# Reading a nanobody's interface with a TonB domain

A phenylalanine on one strand of the target meets this nanobody in two ways: its ring lies against CDR2, while its backbone pairs with CDR3. The target is a TonB C-terminal domain-containing protein from an unclassified Phenylobacterium. Every structure and binding effect described here is a computed prediction, not a measurement.

Target sequence: MHTFLPQRTRAQQVRGEGTIECDVAAGGRLQNCAITDETPGGYGFGEAAMKLQSGRILDMARSKARPGQRVSMTAMFFPPYPAR

Starting nanobody: EVQLVESGGGLVQAGDSLRLSCTASGRISSSYAIAWFRQAPGKEREFVSVIRWSGDSTDYADSVRGRFSISADSAKNTVYLQMNSLKPEDTAVYYCAVSRPLPEGYSILIDGNMHWGQGTQVTVSS

In silico complex, binder last:
Amino acid sequence: MHTFLPQRTRAQQVRGEGTIECDVAAGGRLQNCAITDETPGGYGFGEAAMKLQSGRILDMARSKARPGQRVSMTAMFFPPYPAR
Amino acid sequence: EVQLVESGGGLVQAGDSLRLSCTASGRISSSYAIAWFRQAPGKEREFVSVIRWSGDSTDYADSVRGRFSISADSAKNTVYLQMNSLKPEDTAVYYCAVSRPLPEGYSILIDGNMHWGQGTQVTVSS
């Protein structure tokens, strides 16, 4: 099984988010991505957001982002059980 | 691919209520989540609220907590955002987005530029 979150995070069912910033290149390709935030810290949400987002190509027809811009994207991670 | 259509926006006065709908074109698994985002003129798109299809996991941005309520009707493939005590600063185009499931049982929801629809305009006058 391919995992994006550390075992501790999954075992504790921590809800969180990670934010990355990337440059938008021609064709919607993301490059020069950096993790800019994770909440809560220390549960791997920033790195998970990076793994899931940095290789994506934006659909420029459905997006207001344009080549030459730097965009911020926040990924929210919800465990399989309800959070309080 | 699931397509989402936002509706229910309008022009209202401060203090009014409004209910937005987000209707999906296909069946959505209980492990998916649906979220609302909004974008005011000259501002970045921001997270508003999220619900997991299981119906019992919700969250809100601090700016709307206690005023907005998110719910789902899985039989109609629709998520609602009930917006009460509206303020001029709630003026924005509202968008909904669907999550993607992850292999480890988590669901991921992204506020990036993917799968955005036309949105629905909410304008709150003072």

That phenylalanine is F78. Numbering is sequential along each chain, with no antibody scheme applied. Each trial modifies the best design so far, called the parent.

## CDR3 and the target's N terminus

Trial 1. Would D56H/E104L/I110Y strengthen the binder's grip?

Result: No, the predicted grip weakens. In the parent, E104 hydrogen-bonds to the backbone of target F4 and L5, I110 touches target Q53, and D56 grazes target P82. Leucine's side chain cannot make those hydrogen bonds, but the variant has no reliable pose to confirm a cause.

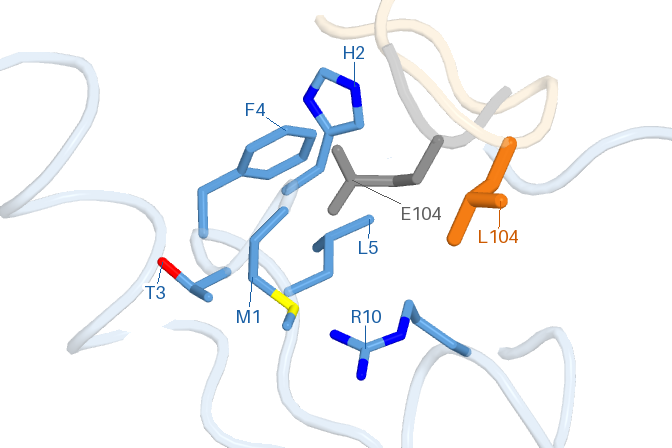
E104L near target F4, L5 and R10, with the old side chain gray, the new one orange and target residues blue. Throughout, dashed lines are the polar contacts of just the one model drawn; the text follows the consensus of the predictions, so the two can differ.

Trial 2. Does S57T/E104Y/N113K bind more tightly or more loosely than the parent?

Result: More loosely, by prediction. The glutamate is replaced again, along with N113, which rests against target S63, and the peripheral S57. The new contacts are uncertain, so no single substitution can be blamed.

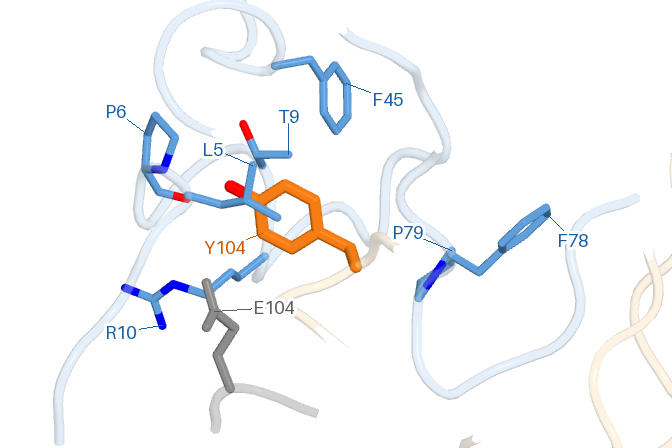
E104Y, laid onto the earlier design's pose, near target L5, T9 and R10.

Trial 3. How does V50E/P103T/M114N affect binding?

Result: It greatly impairs predicted binding. The original residues contact target F78, F4 and R56, respectively. All become more polar, and a charge against the F78 ring may be costly, though the variant cannot be placed with confidence.

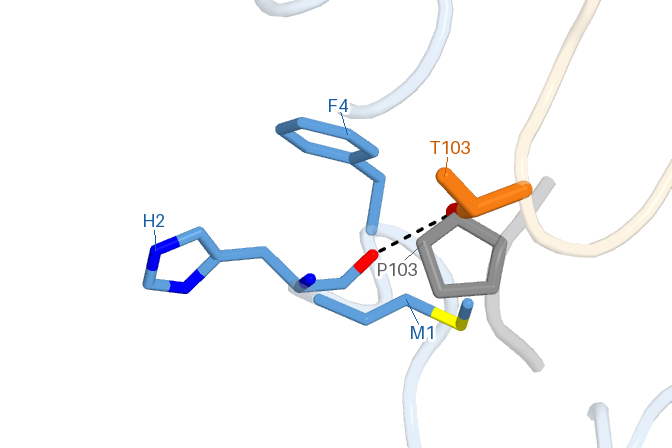
P103T beside target M1, H2 and F4.

## Around target F78

Trial 4. What does S107N do to binding?

Result: It strengthens predicted binding, and this variant becomes the parent. Serine and asparagine make the same backbone hydrogen bond with target F78, and binder D111 loses its packing against target T74, so the contacts leave the gain unexplained.

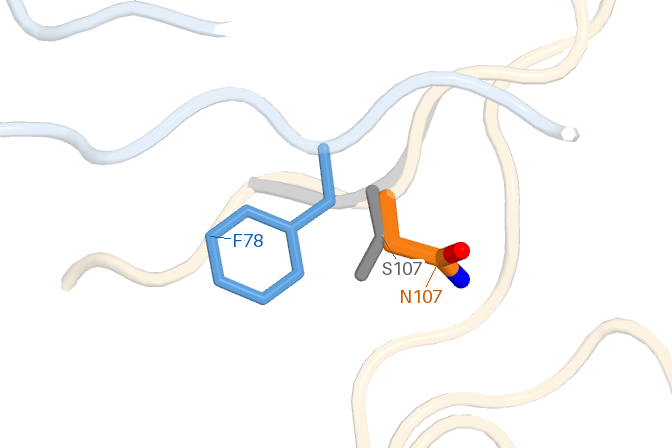
S107N beside target F78.

Trial 5. After S57M, does the binder hold on more or less avidly?

Result: Less avidly, the prediction suggests. Serine only brushes target P82, whereas methionine reaches target F78, P80 and Y81. Extra contact need not help; confining a long, flexible side chain may cost more than it returns.

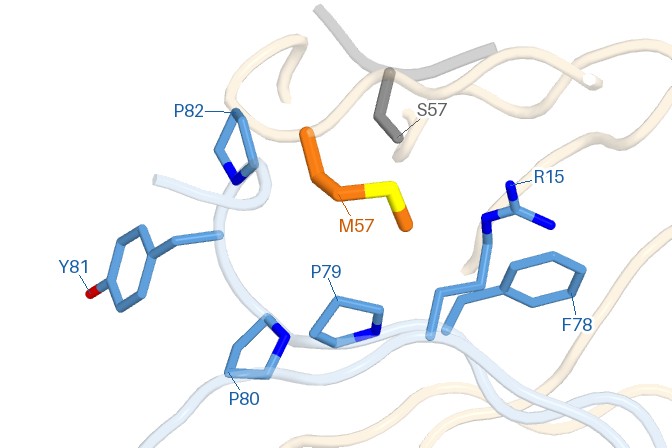
S57M near target F78, P80, Y81 and P82.

Trial 6. Would N107H tighten the grip?

Result: No, the modelled grip loosens. Histidine keeps the backbone bond and adds packing against target F78, but binder R52 loses contact with target P80. The ring may disturb its neighbours.

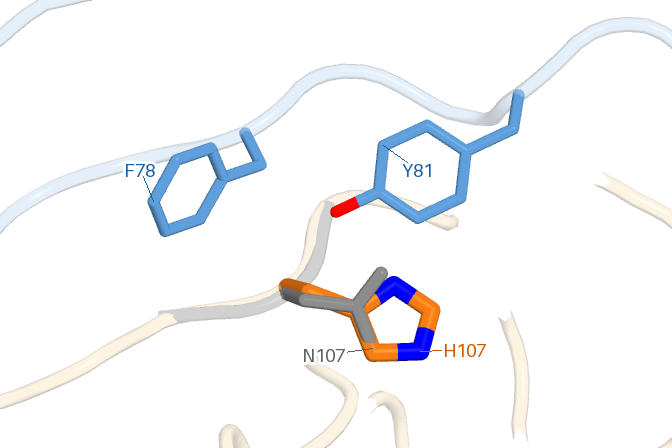
N107H beside target F78 and Y81.

## CDR3 and the hydrophobic face

Trial 7. Is Y32A/Y106V/I108V a tighter or looser binder than the parent?

Result: Far looser, as computed. Binder Y106 nestles among target L5, R10, V14 and F77 through P80, hydrogen-bonding to the backbone of T9 and V14. Valine there makes no lasting contact and the pose shifts, a plausible source of the loss. Binder V108 still meets target L52 and F77 and adds A75, while position 32 stays off the interface.

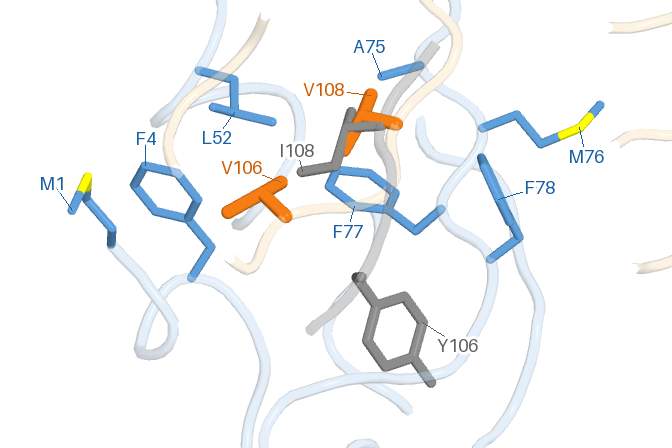
Y106V and I108V with target F4, L52, A75 and F77.

Trial 8. How does binding respond to L102I/Y106V/N107R?

Result: Predicted binding is severely impaired. The tyrosine goes again, alongside changes to residues that meet target F4 and F78. No dependable pose emerges, and the three effects cannot be separated.

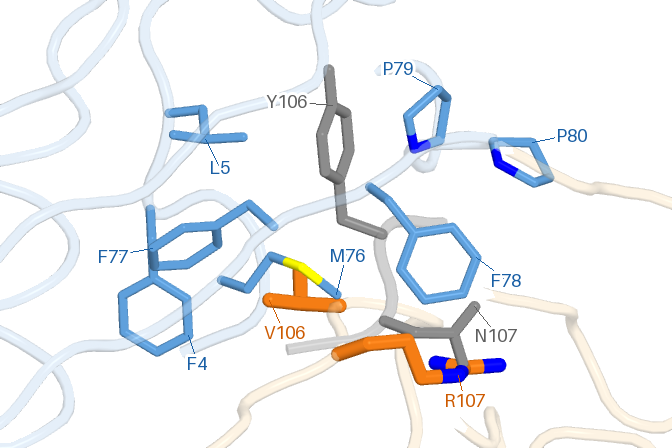
Y106V and N107R near target F4, F77, F78 and P80.

Trial 9. What does G112I do to binding?

Result: It strengthens predicted binding and is carried forward. Glycine scarcely reaches target R56, while isoleucine settles against target L58, V71 and M73. Covering this hydrophobic patch probably supplies the gain, and neighbouring binder D111 now touches M73 too.

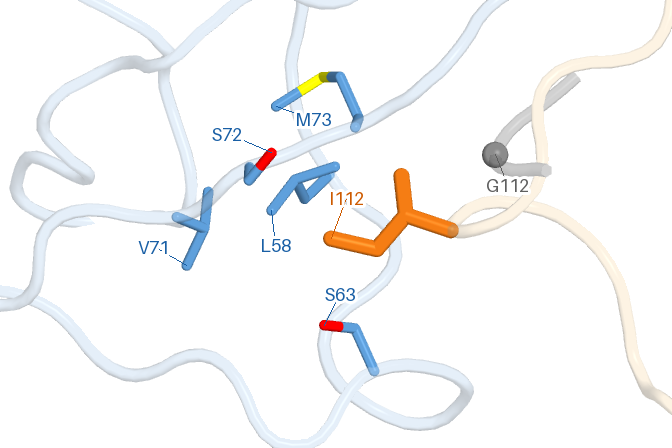
G112I, with the old binder laid onto the new pose, near target L58, V71 and M73.

Trial 10. After T58N/L102Q/I108S, is binding more or less avid?

Result: Much less avid in the model, and the pose moves. Binder position 102 loses target F4 and F77, position 108 loses target L52, and position 58 remains marginal. Polar side chains seem poor partners for this oily surface.

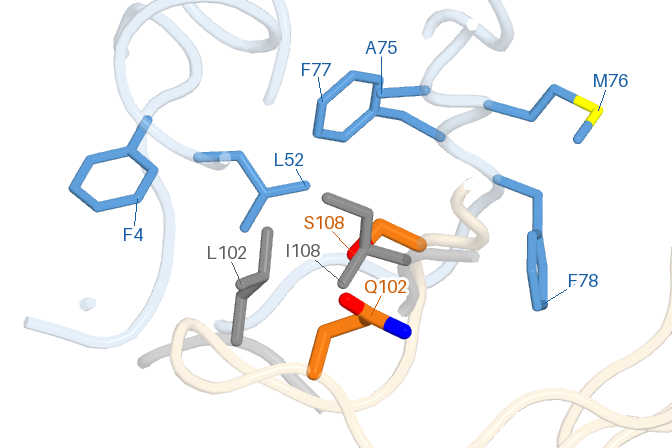
I108S and L102Q with target F4, L52 and F77.

Trial 11. Would Y106I/I108V/N113D strengthen the grip?

Result: Yes, predicted binding strengthens, and all three substitutions enter the parent. In a shifted pose, binder I106 touches only target F4, while V108 covers target L52, A75 and F77. Binder position 113 trades a backbone hydrogen bond with target R62 for a salt bridge with R56. That charge pair may help offset the lost tyrosine contacts, but no substitution is tested alone. Even a residue as well connected as Y106 can be replaced in some combinations.

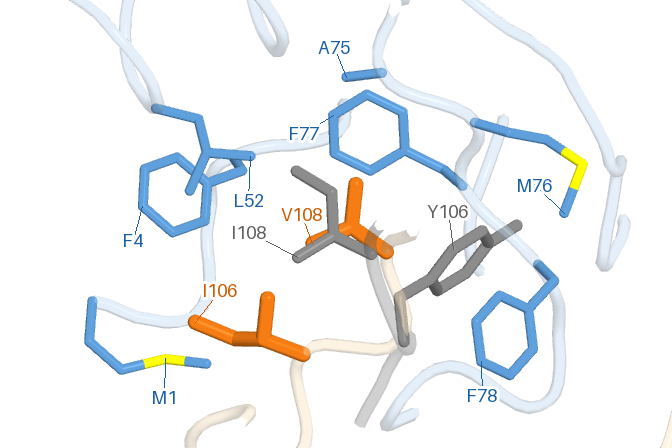
Y106I and I108V with target F4, L52, A75 and F77.

## The strand's end and target P80

Trial 12. Does N107R bind more tightly or more loosely than the parent?

Result: Far more loosely, by prediction. In this pose, binder N107 lies against target F78 and hydrogen-bonds to the backbone of F78 and P80. Arginine keeps the main-chain pairing, but its side chain engages P79 and P80 instead, and binder R52 also loses F78. Asparagine's shorter reach seems to fit better.

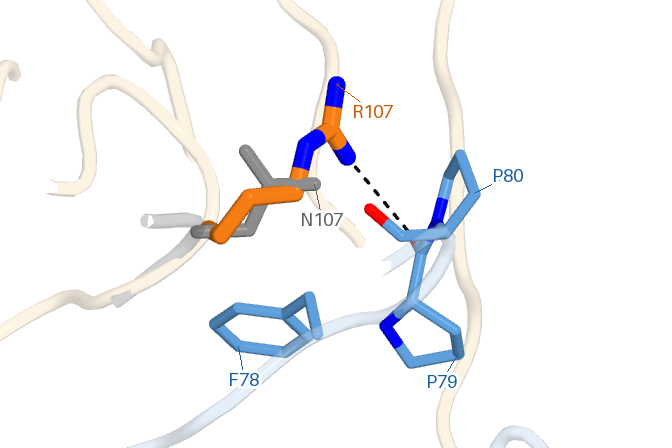
N107R beside target F78, P79 and P80.

Trial 13. What effect does S57G/G105L/N107D have?

Result: It sharply impairs computed binding. Binder L105 gains target L52, but G57 nearly lets go of target P80, and D107 retains only the main-chain bond with target F78. Aspartate lacks asparagine's amide donor for backbone carbonyls, which may account for part of the loss.

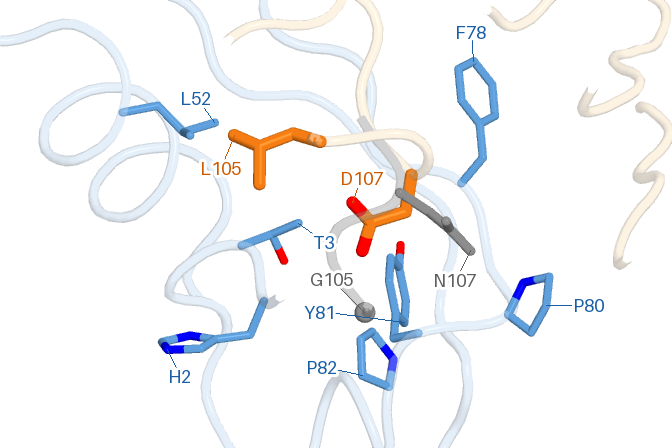
N107D and G105L with target L52, F78 and P80.

Trial 14. What does S57R do to binding?

Result: It weakens predicted binding. Arginine rests on target P80 just as serine does, so the contacts offer no clear reason. As with methionine, length may be a liability here.

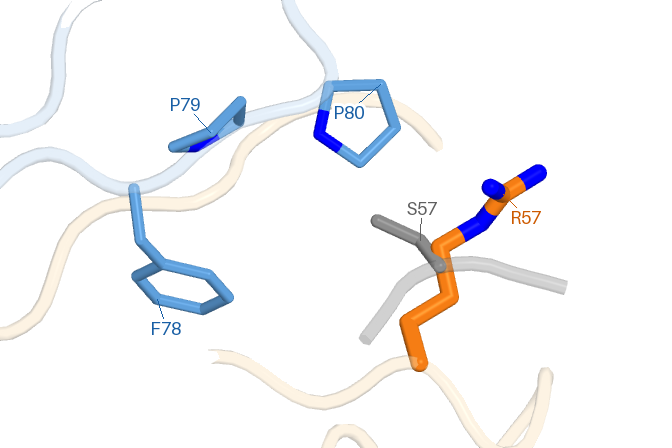
S57R near target F78, P79 and P80.

## Both faces of the target strand

Trial 15. After V108G, does the binder hold on more or less avidly?

Result: Far less avidly, the model suggests. Valine fills the space against target L52, A75 and F77, whereas glycine merely skims the strand. The substitution probably leaves a cavity and makes the loop floppier.

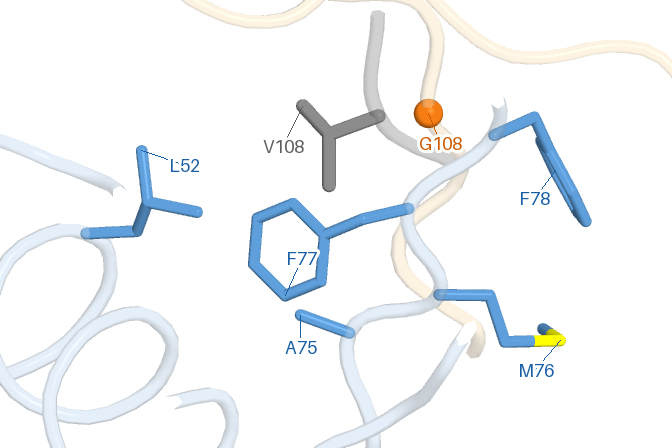
V108G with target L52, A75 and F77.

Trial 16. Would D59Y/N107W/I110E improve the grip?

Result: No, the predicted grip is much weaker, and the pose changes. Binder Y59 cannot keep the salt bridge to target R15, and W107 loses the hydrogen bonds to target F78 and P80. Binder E110 gains a salt bridge with target R56 but gives up L52 and Q53. The new charge pair apparently cannot repay these losses.

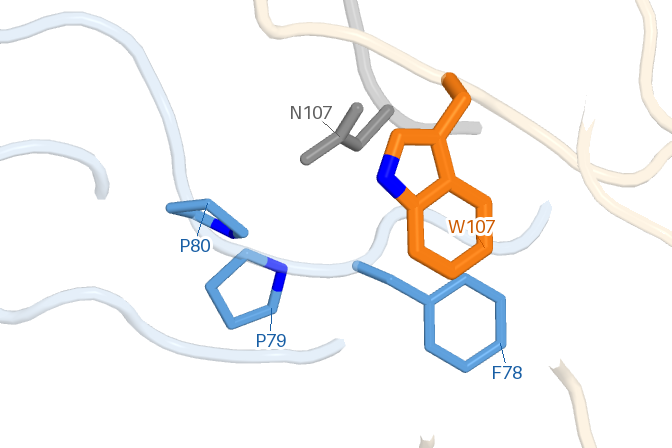
N107W beside target F78, P79 and P80.

Trial 17. Is S57A tighter or looser than the parent?

Result: Neither; it is predicted to bind about as well, and the parent keeps serine. Alanine preserves the contact with target P80, suggesting that small size matters more here than the hydroxyl.

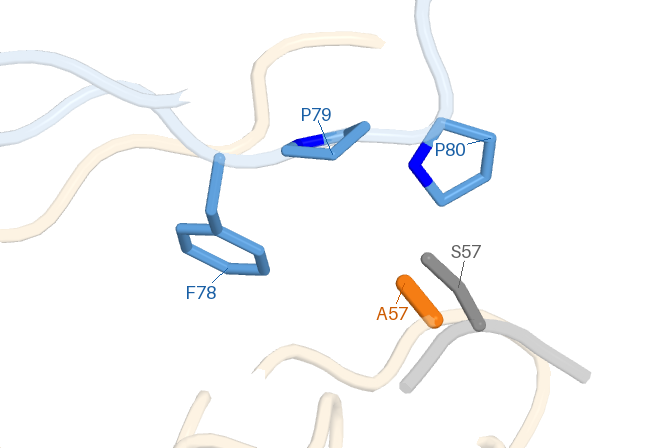
S57A near target F78, P79 and P80.

Trial 18. How does V50T affect binding?

Result: It greatly impairs predicted binding. Threonine has nearly valine's shape and still touches target F78, but it probably buries a hydroxyl beside the ring. Binder F47, R52 and Y60 also lose contacts with target M76, F78 and R15, respectively.

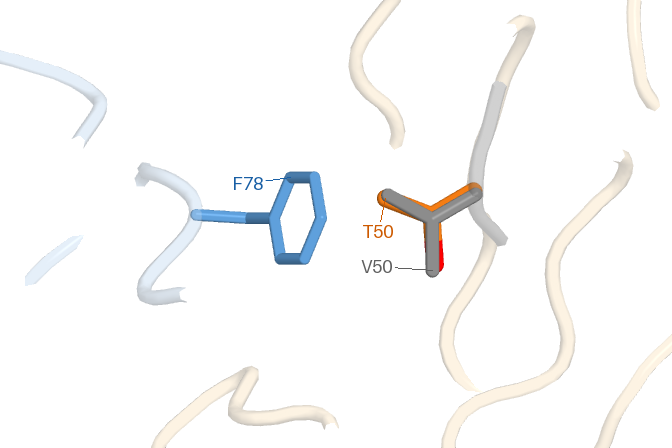
V50T beside target F78.

Trial 19. What does V50P/G105Y/D111S do to binding?

Result: It weakens modelled binding. Binder P50 still meets target F78, Y105 finds no steady partner, and S111 keeps the hydrogen bonds to target T74 but loses M73. The same F47, R52 and Y60 contacts vanish as with V50T, hinting that valine supports its neighbours, though any of the substitutions could contribute.

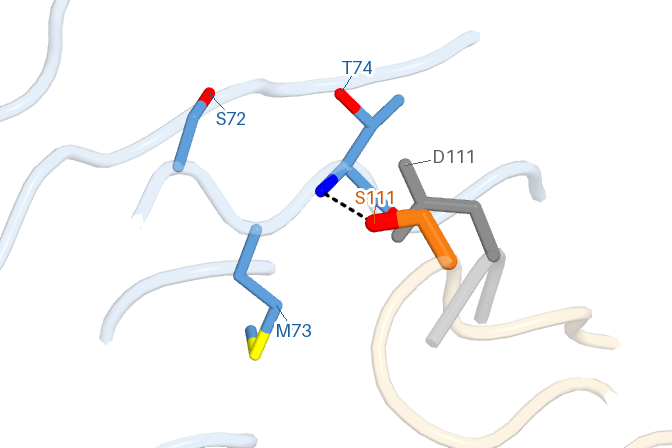
D111S beside target S72, M73 and T74.

## The whole interface

The best design comes from trial 11 and carries Y106I/S107N/I108V/G112I/N113D. It is predicted to bind far better than the starting nanobody, with a confidently modelled interface.

Final sequence: EVQLVESGGGLVQAGDSLRLSCTASGRISSSYAIAWFRQAPGKEREFVSVIRWSGDSTDYADSVRGRFSISADSAKNTVYLQMNSLKPEDTAVYYCAVSRPLPEGINVLIDIDMHWGQGTQVTVSS

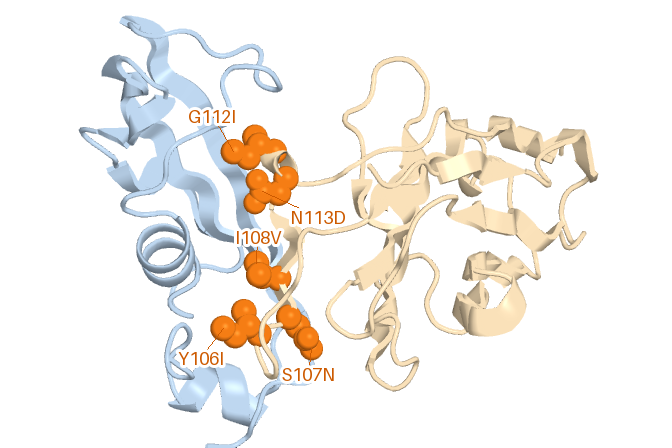
The final complex, with the target pale blue, the binder pale orange and side chains that differ from the start as orange spheres.

The predictions favor a CDR3 whose backbone at positions 107, 109 and 111 pairs with target F78, M76 and T74. Asparagine does best among the residues tried at 107, probably because its short amide can bond to the target backbone. Aliphatic side chains at 108, 110 and 112 cover target L52, M73, A75 and F77. Alongside them, binder I106 meets target F4, and binder D59 and D113 pair with target R15 and R56, although their individual worth is untested.

In CDR2, the predictions favor valine at 50 against target F78 and a small residue at 57 against target P80. They argue against polar side chains at binder position 50, long ones at 57, bulky or charged ones at 107, and giving up the hydrophobic side chain at 108.